# Side-chain substitutions in a minibinder against a DUF3795 protein

The target is a DUF3795 domain-containing protein from Desulfitobacterium.

Target sequence: MAIWRLMIMDKDLTSFCGLWCNDCIPGNEKLYALASELYQLLMDIDFKDYVKIKSQKVAEFRDYDIFINVLEAFEKLHCYNYCRKGPCSEAGCAQSCKVRVCAIKKGLEGCWECNAYFSCEYIAEMQLFHPDIKHNLAMIKELGTDNWQERRGRHYNWSKQLGIRFTP

Starting binder sequence: SLKFPLTAFRRAEKHLLASGGESQRALEAFQRAHRQLKRAAKRARRKVRQGRMSPADGAKVVGAYKKADRRYNRVMRQVARWARERAQ

A model of the two together, with the target as the first chain:
Amino acid sequence: MAIWRLMIMDKDLTSFCGLWCNDCIPGNEKLYALASELYQLLMDIDFKDYVKIKSQKVAEFRDYDIFINVLEAFEKLHCYNYCRKGPCSEAGCAQSCKVRVCAIKKGLEGCWECNAYFSCEYIAEMQLFHPDIKHNLAMIKELGTDNWQERRGRHYNWSKQLGIRFTP
Amino acid sequence: SLKFPLTAFRRAEKHLLASGGESQRALEAFQRAHRQLKRAAKRARRKVRQGRMSPADGAKVVGAYKKADRRYNRVMRQVARWARERAQ
Repeated sequence: MAIWRLMIMDKDLTSFCGLWCNDCIPGNEKLYALASELYQLLMDIDFKDYVKIKSQKVAEFRDYDIFINVLEAFEKLHCYNYCRKGPCSEAGCAQSCKVRVCAIKKGLEGCWECNAYFSCEYIAEMQLFHPDIKHNLAMIKELGTDNWQERRGRHYNWSKQLGIRFTP
Repeated sequence: SLKFPLTAFRRAEKHLLASGGESQRALEAFQRAHRQLKRAAKRARRKVRQGRMSPADGAKVVGAYKKADRRYNRVMRQVARWARERAQ
């Protein structure tokens, strides 16, 4: 366990488009571990049978099957690879991400090496959900892949803070 | 009843093989899904004995586990072969 964490380089976590892979919901390993543990516990204790009793007093349990369907869908989001290390999950960076395909075709380490990244239509499309992606590319260009992560901006457009993290 | 572990099993297998056995995330998910399918088969057998599940439905769950278990063992042997080759 500890040995493989030491082998993951900061460059491996820097996407072609200027996102930090550990900020991606599909890459949040804790989320999927917790979903799996909750699912397993609910199955092990036959919670569905308990729901049949309790749904008369707790109306929300009438939606238990829907809840289980949603919980099951979490696994479809789980990204097993970083952007640079191979195929992405169907829900994360899809197998045909325009930005990734373009950067690889041009032989770039990432979009920060492209002369046109600031005016790029593909990057602009990503800004709809990743508002600070151009800021991130500027930081990567200036500081390199080993030093930019502490200077990253907001990952998602619903975030209230810059990419300053809840890292330990 | 088997959707979560079967989905996880299929996706983790695909990614584990594509990575040449080197994706730790896929390996852990694959092992976890295999355990979940084994536990589901045990629950199904118990429920059939208790009259809470039909023998036909129980056989479907147990059969799904047995099929997954054969695939699991093949994939894990391949992963072990790759690990040995890399240790050369």

All structures and binding outcomes here are computed predictions, untested by experiment.

## 1. A8I

Is predicted binding impaired by A8I? Not at all; it is enhanced. Binder A8, in helix 1, rests against target E75, and isoleucine keeps that partner. Elsewhere, binder R25 gains a hydrogen bond to the backbone of target N81, while binder F4 leaves target S36. The larger side chain may fill the space beside E75 better. This variant becomes the template, the design on which further substitutions are made and judged.

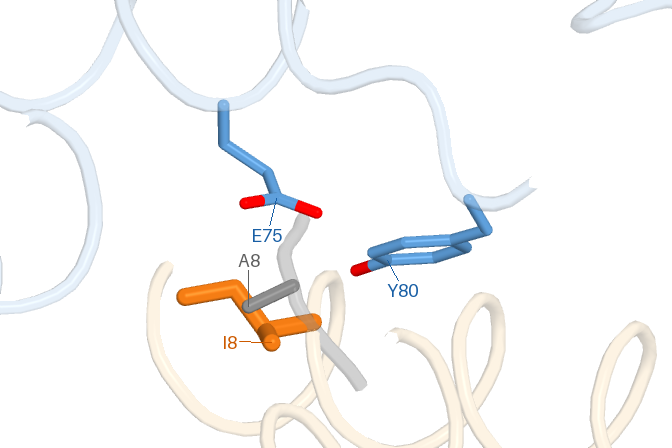
A8I beside target E75 and Y80, with the old side chain gray, the new one orange and target residues blue. The close-ups each come from a single predicted structure, whose polar contacts are dashed; only those that persist from model to model count as bonds in the text.

## 2. R32H

Would R32H be expected to bind any differently from the template? Yes, more weakly. In helix 2, binder R32 lies against target A33, whereas histidine hydrogen-bonds to target S36 and E37. Those bonds bring no net benefit, perhaps because a long, positive side chain better suits this acidic stretch of target helix.

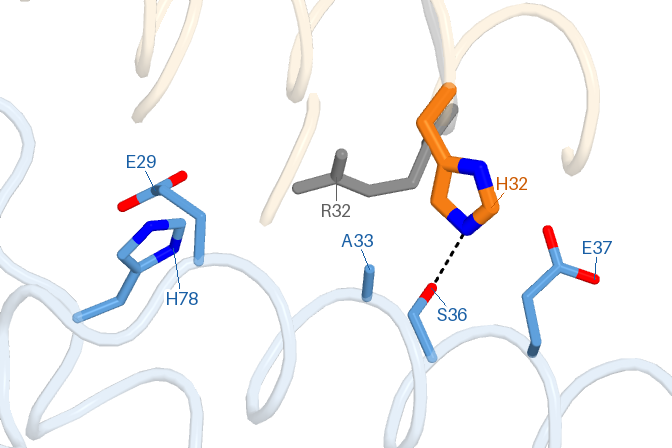
R32H with target E29, A33, S36, E37 and H78.

## 3. F4N

In what direction, if any, would F4N move predicted binding? Upward. Binder F4, in the opening loop, touches target Y39 and E72; asparagine keeps only Y39. The pose shifts: binder E28 gains a salt bridge to target R5 and binder R32 a hydrogen bond to target S36, although binder R43 loses its bridge to target D44. The benefit may come from this resettling. F4N joins A8I in the template.

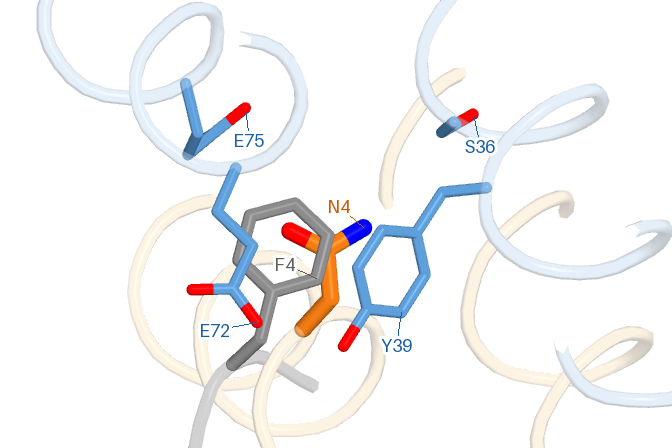
F4N with target S36, Y39, E72 and E75.

## 4. R43K

Where does R43K stand relative to the template in predicted binding? Level with it. Binder R43, in helix 2, hydrogen-bonds to the backbone of target D44 and forms a salt bridge with target D46. Lysine does both and also bonds to the backbone of target M43, so either positive side chain seems adequate. The template keeps R43.

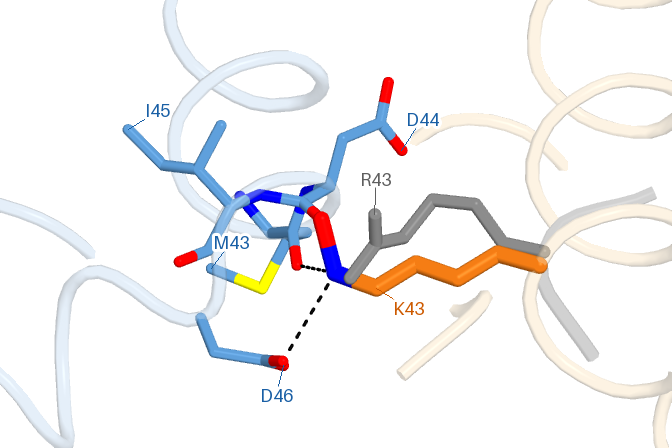
R43K with target M43, D44, I45 and D46.

## 5. T7Y

Does T7Y impair modelled binding? Yes, it does. Binder T7, in helix 1, only grazes target E75, while tyrosine lies against both E75 and K76. However, binder R11 no longer rests on E75, and binder R32 loses its contacts with target A33 and S36. Accommodating the ring may cost more than it returns, and T7 stays.

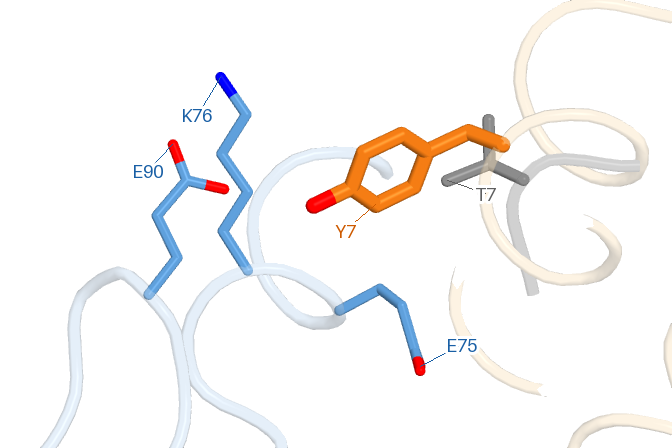
T7Y with target E75, K76 and E90.

## 6. Q24P

Would Q24P make any difference to predicted binding? Essentially none. Binder Q24 brushes target R5, I8 and Y82, and proline settles against target I8. Proline is often tolerated in the first turn of a helix, which may explain why it does no harm at the start of helix 2. It is not carried forward.

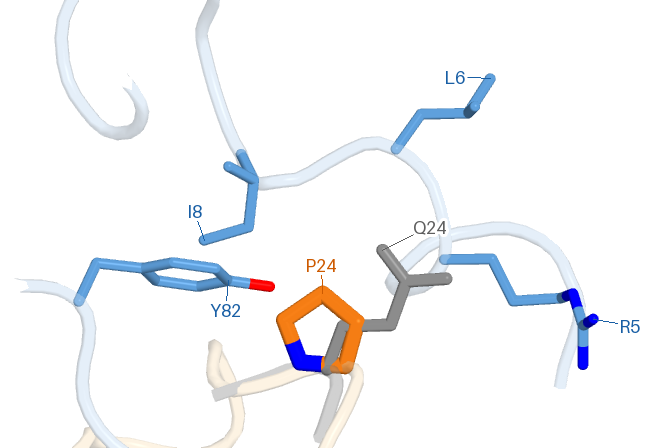
Q24P with target R5, L6, I8 and Y82.

## 7. R84P

Which way, if any, would R84P move computed binding? Neither way; it stays put. Binder position 84 lies in helix 3, where neither arginine nor proline makes a lasting contact with the target. Any disturbance so near the chain's end probably spares the interface. The template is unchanged.

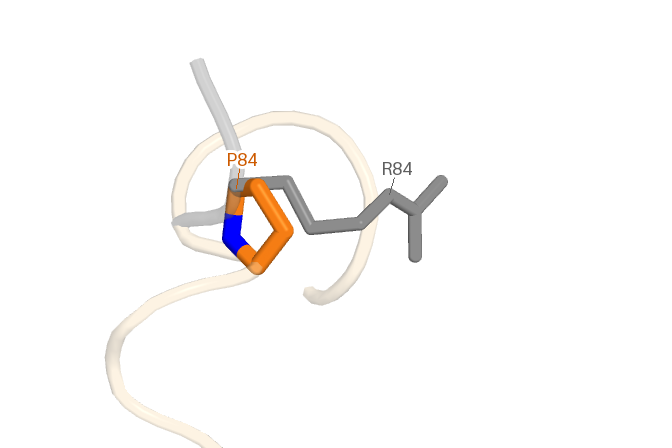
R84P, with the old binder laid onto the new pose and no target residue close enough to draw.

## 8. R39H

Where does R39H fall against the template in predicted binding? Behind it. Binder R39, in helix 2, forms a salt bridge with target E37; histidine instead leans on target Q40. Binder Q36 also loses its hydrogen bond to E37. Shorter and mostly uncharged, histidine is probably a poor partner for that carboxylate, and R39 remains.

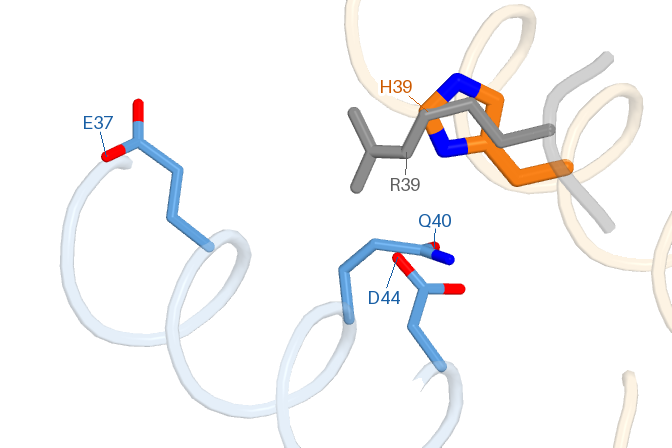
R39H with target E37, Q40 and D44.

## 9. R11Y

Is predicted binding impaired by R11Y? Yes, severely. From helix 1, binder R11 hydrogen-bonds to the backbones of target E75 and H78, forms salt bridges with target E75 and E90, and lies against target Y80. Tyrosine keeps only the Y80 contact. Losing this polar network is the likely cost, and the template retains arginine.

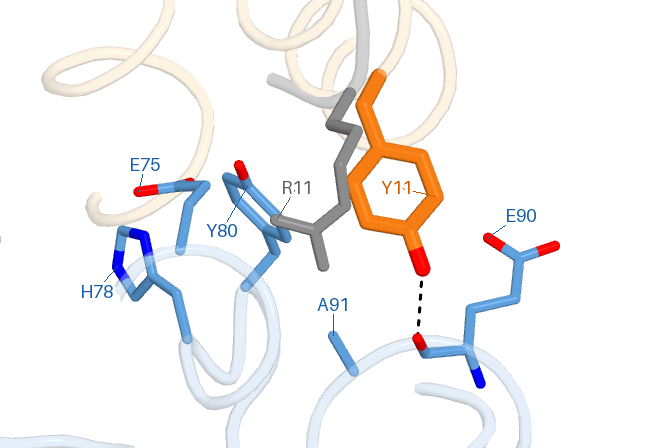
R11Y with target E75, H78, Y80, E90 and A91.

## 10. R84M

Would R84M be expected to bind differently from the template? No, essentially the same. Like arginine and proline at this helix 3 position, methionine finds no stable partner on the target, suggesting that the site matters little to the interface. Binder R84 stays.

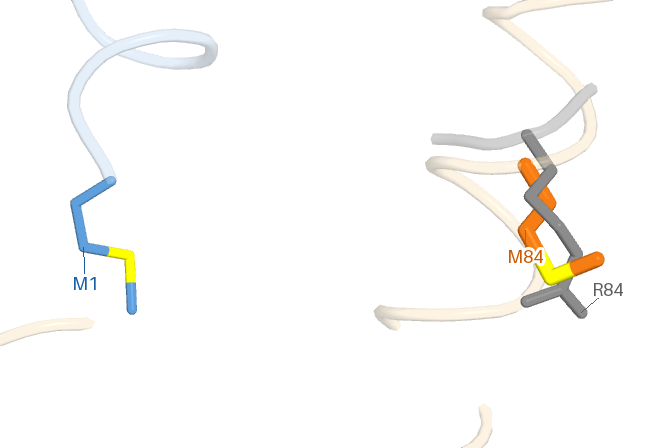
R84M with target M1.

## 11. R32F

In what direction, if any, would R32F move modelled binding? Sharply downward. In the template, binder R32 touches target A33 and hydrogen-bonds to target S36. With phenylalanine, the binder cannot be placed reliably, so its contacts are unknown. Since histidine also fares worse, the site probably favors arginine's charge or flexible reach over a ring. R32 is kept.

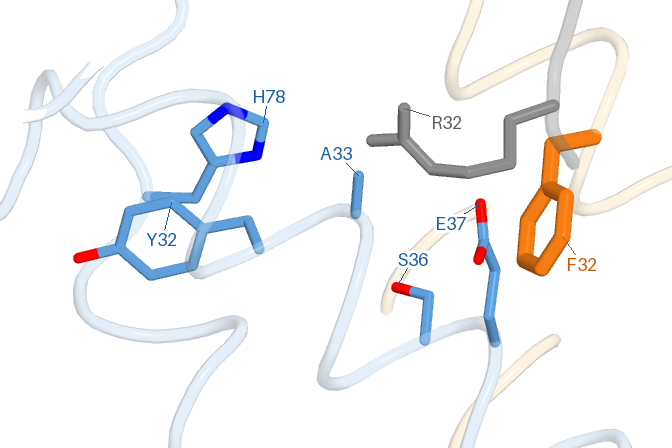
R32F with target Y32, A33, S36, E37 and H78.

## 12. N4D

Where does N4D stand relative to the template in computed binding? Far behind. Binder N4 rests on target Y39, but aspartate holds no steady contact. Binder L2 moves onto target S36, Y39 and E72, while binder R11 loses its hydrogen bond to the backbone of target E75. The nearby acidic target residues E72 and E75 may repel aspartate, a penalty that neither asparagine nor phenylalanine would pay. N4 remains.

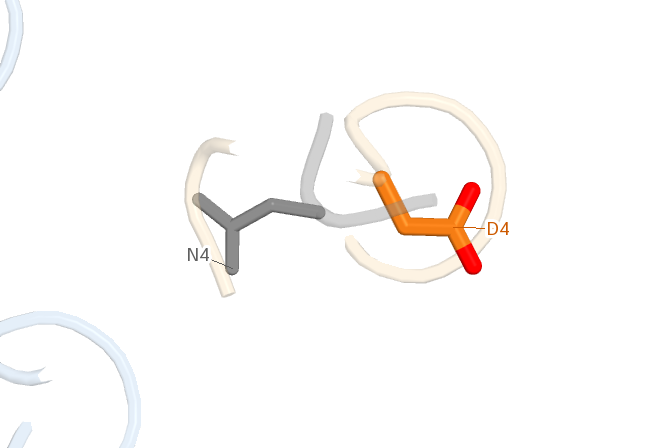
N4D, with the old binder laid onto the new pose and no target residue near enough to show.

## 13. Q36M

Does Q36M impair predicted binding? No, it enhances it. Binder Q36, in helix 2, hydrogen-bonds to target S36 and E37 and touches target Q40; methionine keeps only the Q40 contact. The pose shifts, and binder L2 settles on target S36 and Y39, adding a backbone-to-backbone hydrogen bond with target E72. Binder N4 leaves Y39, and binder R11 loses its hold on target E75.

The new seating may outweigh the lost bonds, though L2 makes some of the same contacts in N4D, so they cannot be the whole explanation. Q36M enters the template.

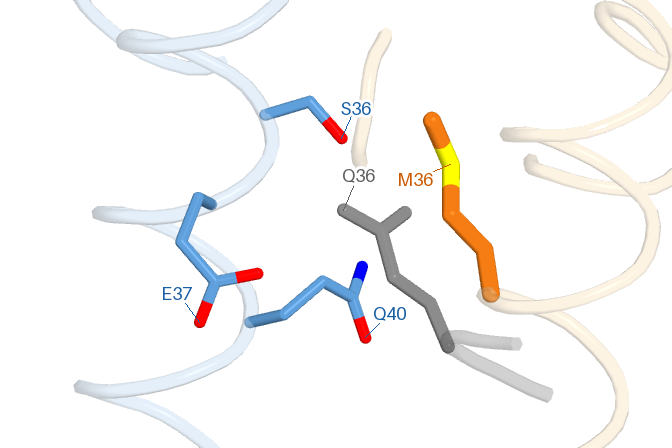
Q36M with target S36, E37 and Q40.

## 14. K3E

Would K3E be expected to bind any differently from the template? Yes, much more weakly. Binder K3, in the opening loop, lies against target E72, and glutamate puts a like charge beside it. Binder L2 loses its contacts with target S36 and Y39 and its backbone bond to E72, although binder N4 returns to Y39. Repulsion probably unseats the loop. K3 stays.

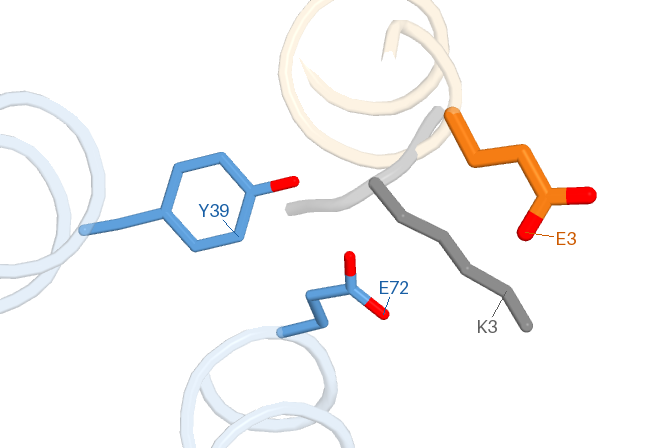
K3E with target Y39 and E72.

## 15. R25Y

Which way, if any, would R25Y move predicted binding? It stays about where it is. Binder R25, early in helix 2, sits among target G27, E29, Y80 and Y82. Tyrosine keeps these neighbors and a hydrogen bond to the backbone of target C21. It gives up the salt bridge with E29 and a bond to the backbone of target N81, but bonds to target N22. The exchanges appear to balance, and R25 is retained.

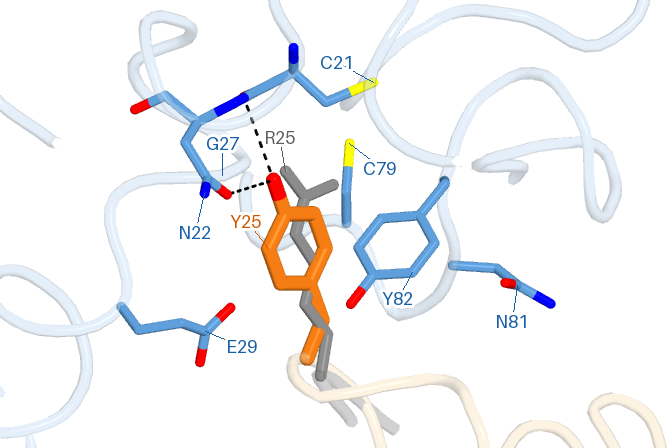
R25Y with target C21, N22, G27, E29, N81 and Y82.

## The resulting design

The best design overall is A8I+F4N+Q36M, with a confidently modelled interface and far better predicted binding than the start.

Its sequence: SLKNPLTIFRRAEKHLLASGGESQRALEAFQRAHRMLKRAAKRARRKVRQGRMSPADGAKVVGAYKKADRRYNRVMRQVARWARERAQ

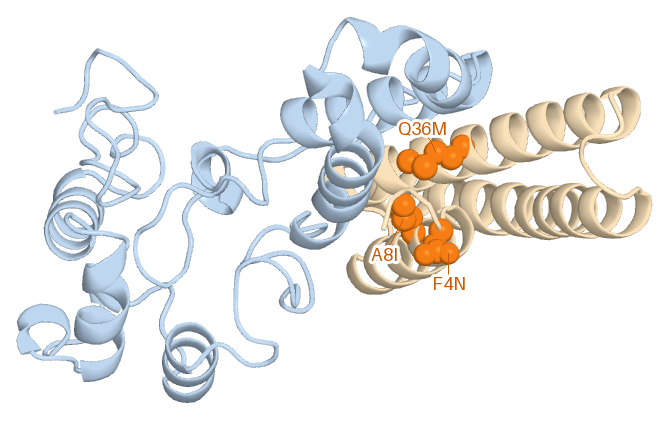
The whole final complex, with the target pale blue, the binder pale orange and the side chains of A8I+F4N+Q36M as orange spheres.

## What does this target want from a binder?

The predictions favor positive side chains facing a largely acidic surface. In the final complex, binder R32 pairs with target E29, binder R39 with target E37 and D44, and binder R43, R46 and R52 with the target patch of D44, D46 and D49. Lysine serves as well at binder position 43, and tyrosine at 25. Binder R11, H15, R25 and A29 gather around target Y80. Arginine is strongly preferred to tyrosine at 11, although its polar network is absent from the final pose.

Hydrophobic side chains are favored at binder positions 8 and 36, with isoleucine against target E75 and methionine against target Q40. The binder's opening loop does best with L2 seated on the target, K3 beside target E72 and a neutral asparagine at 4.

The predictions argue against acidic residues at binder positions 3 and 4, and against the rings tried at 7, 11, 32 and 39, even where a ring adds local contacts. Binder positions 24 and 84 tolerate the substitutions tried, with no predicted gain.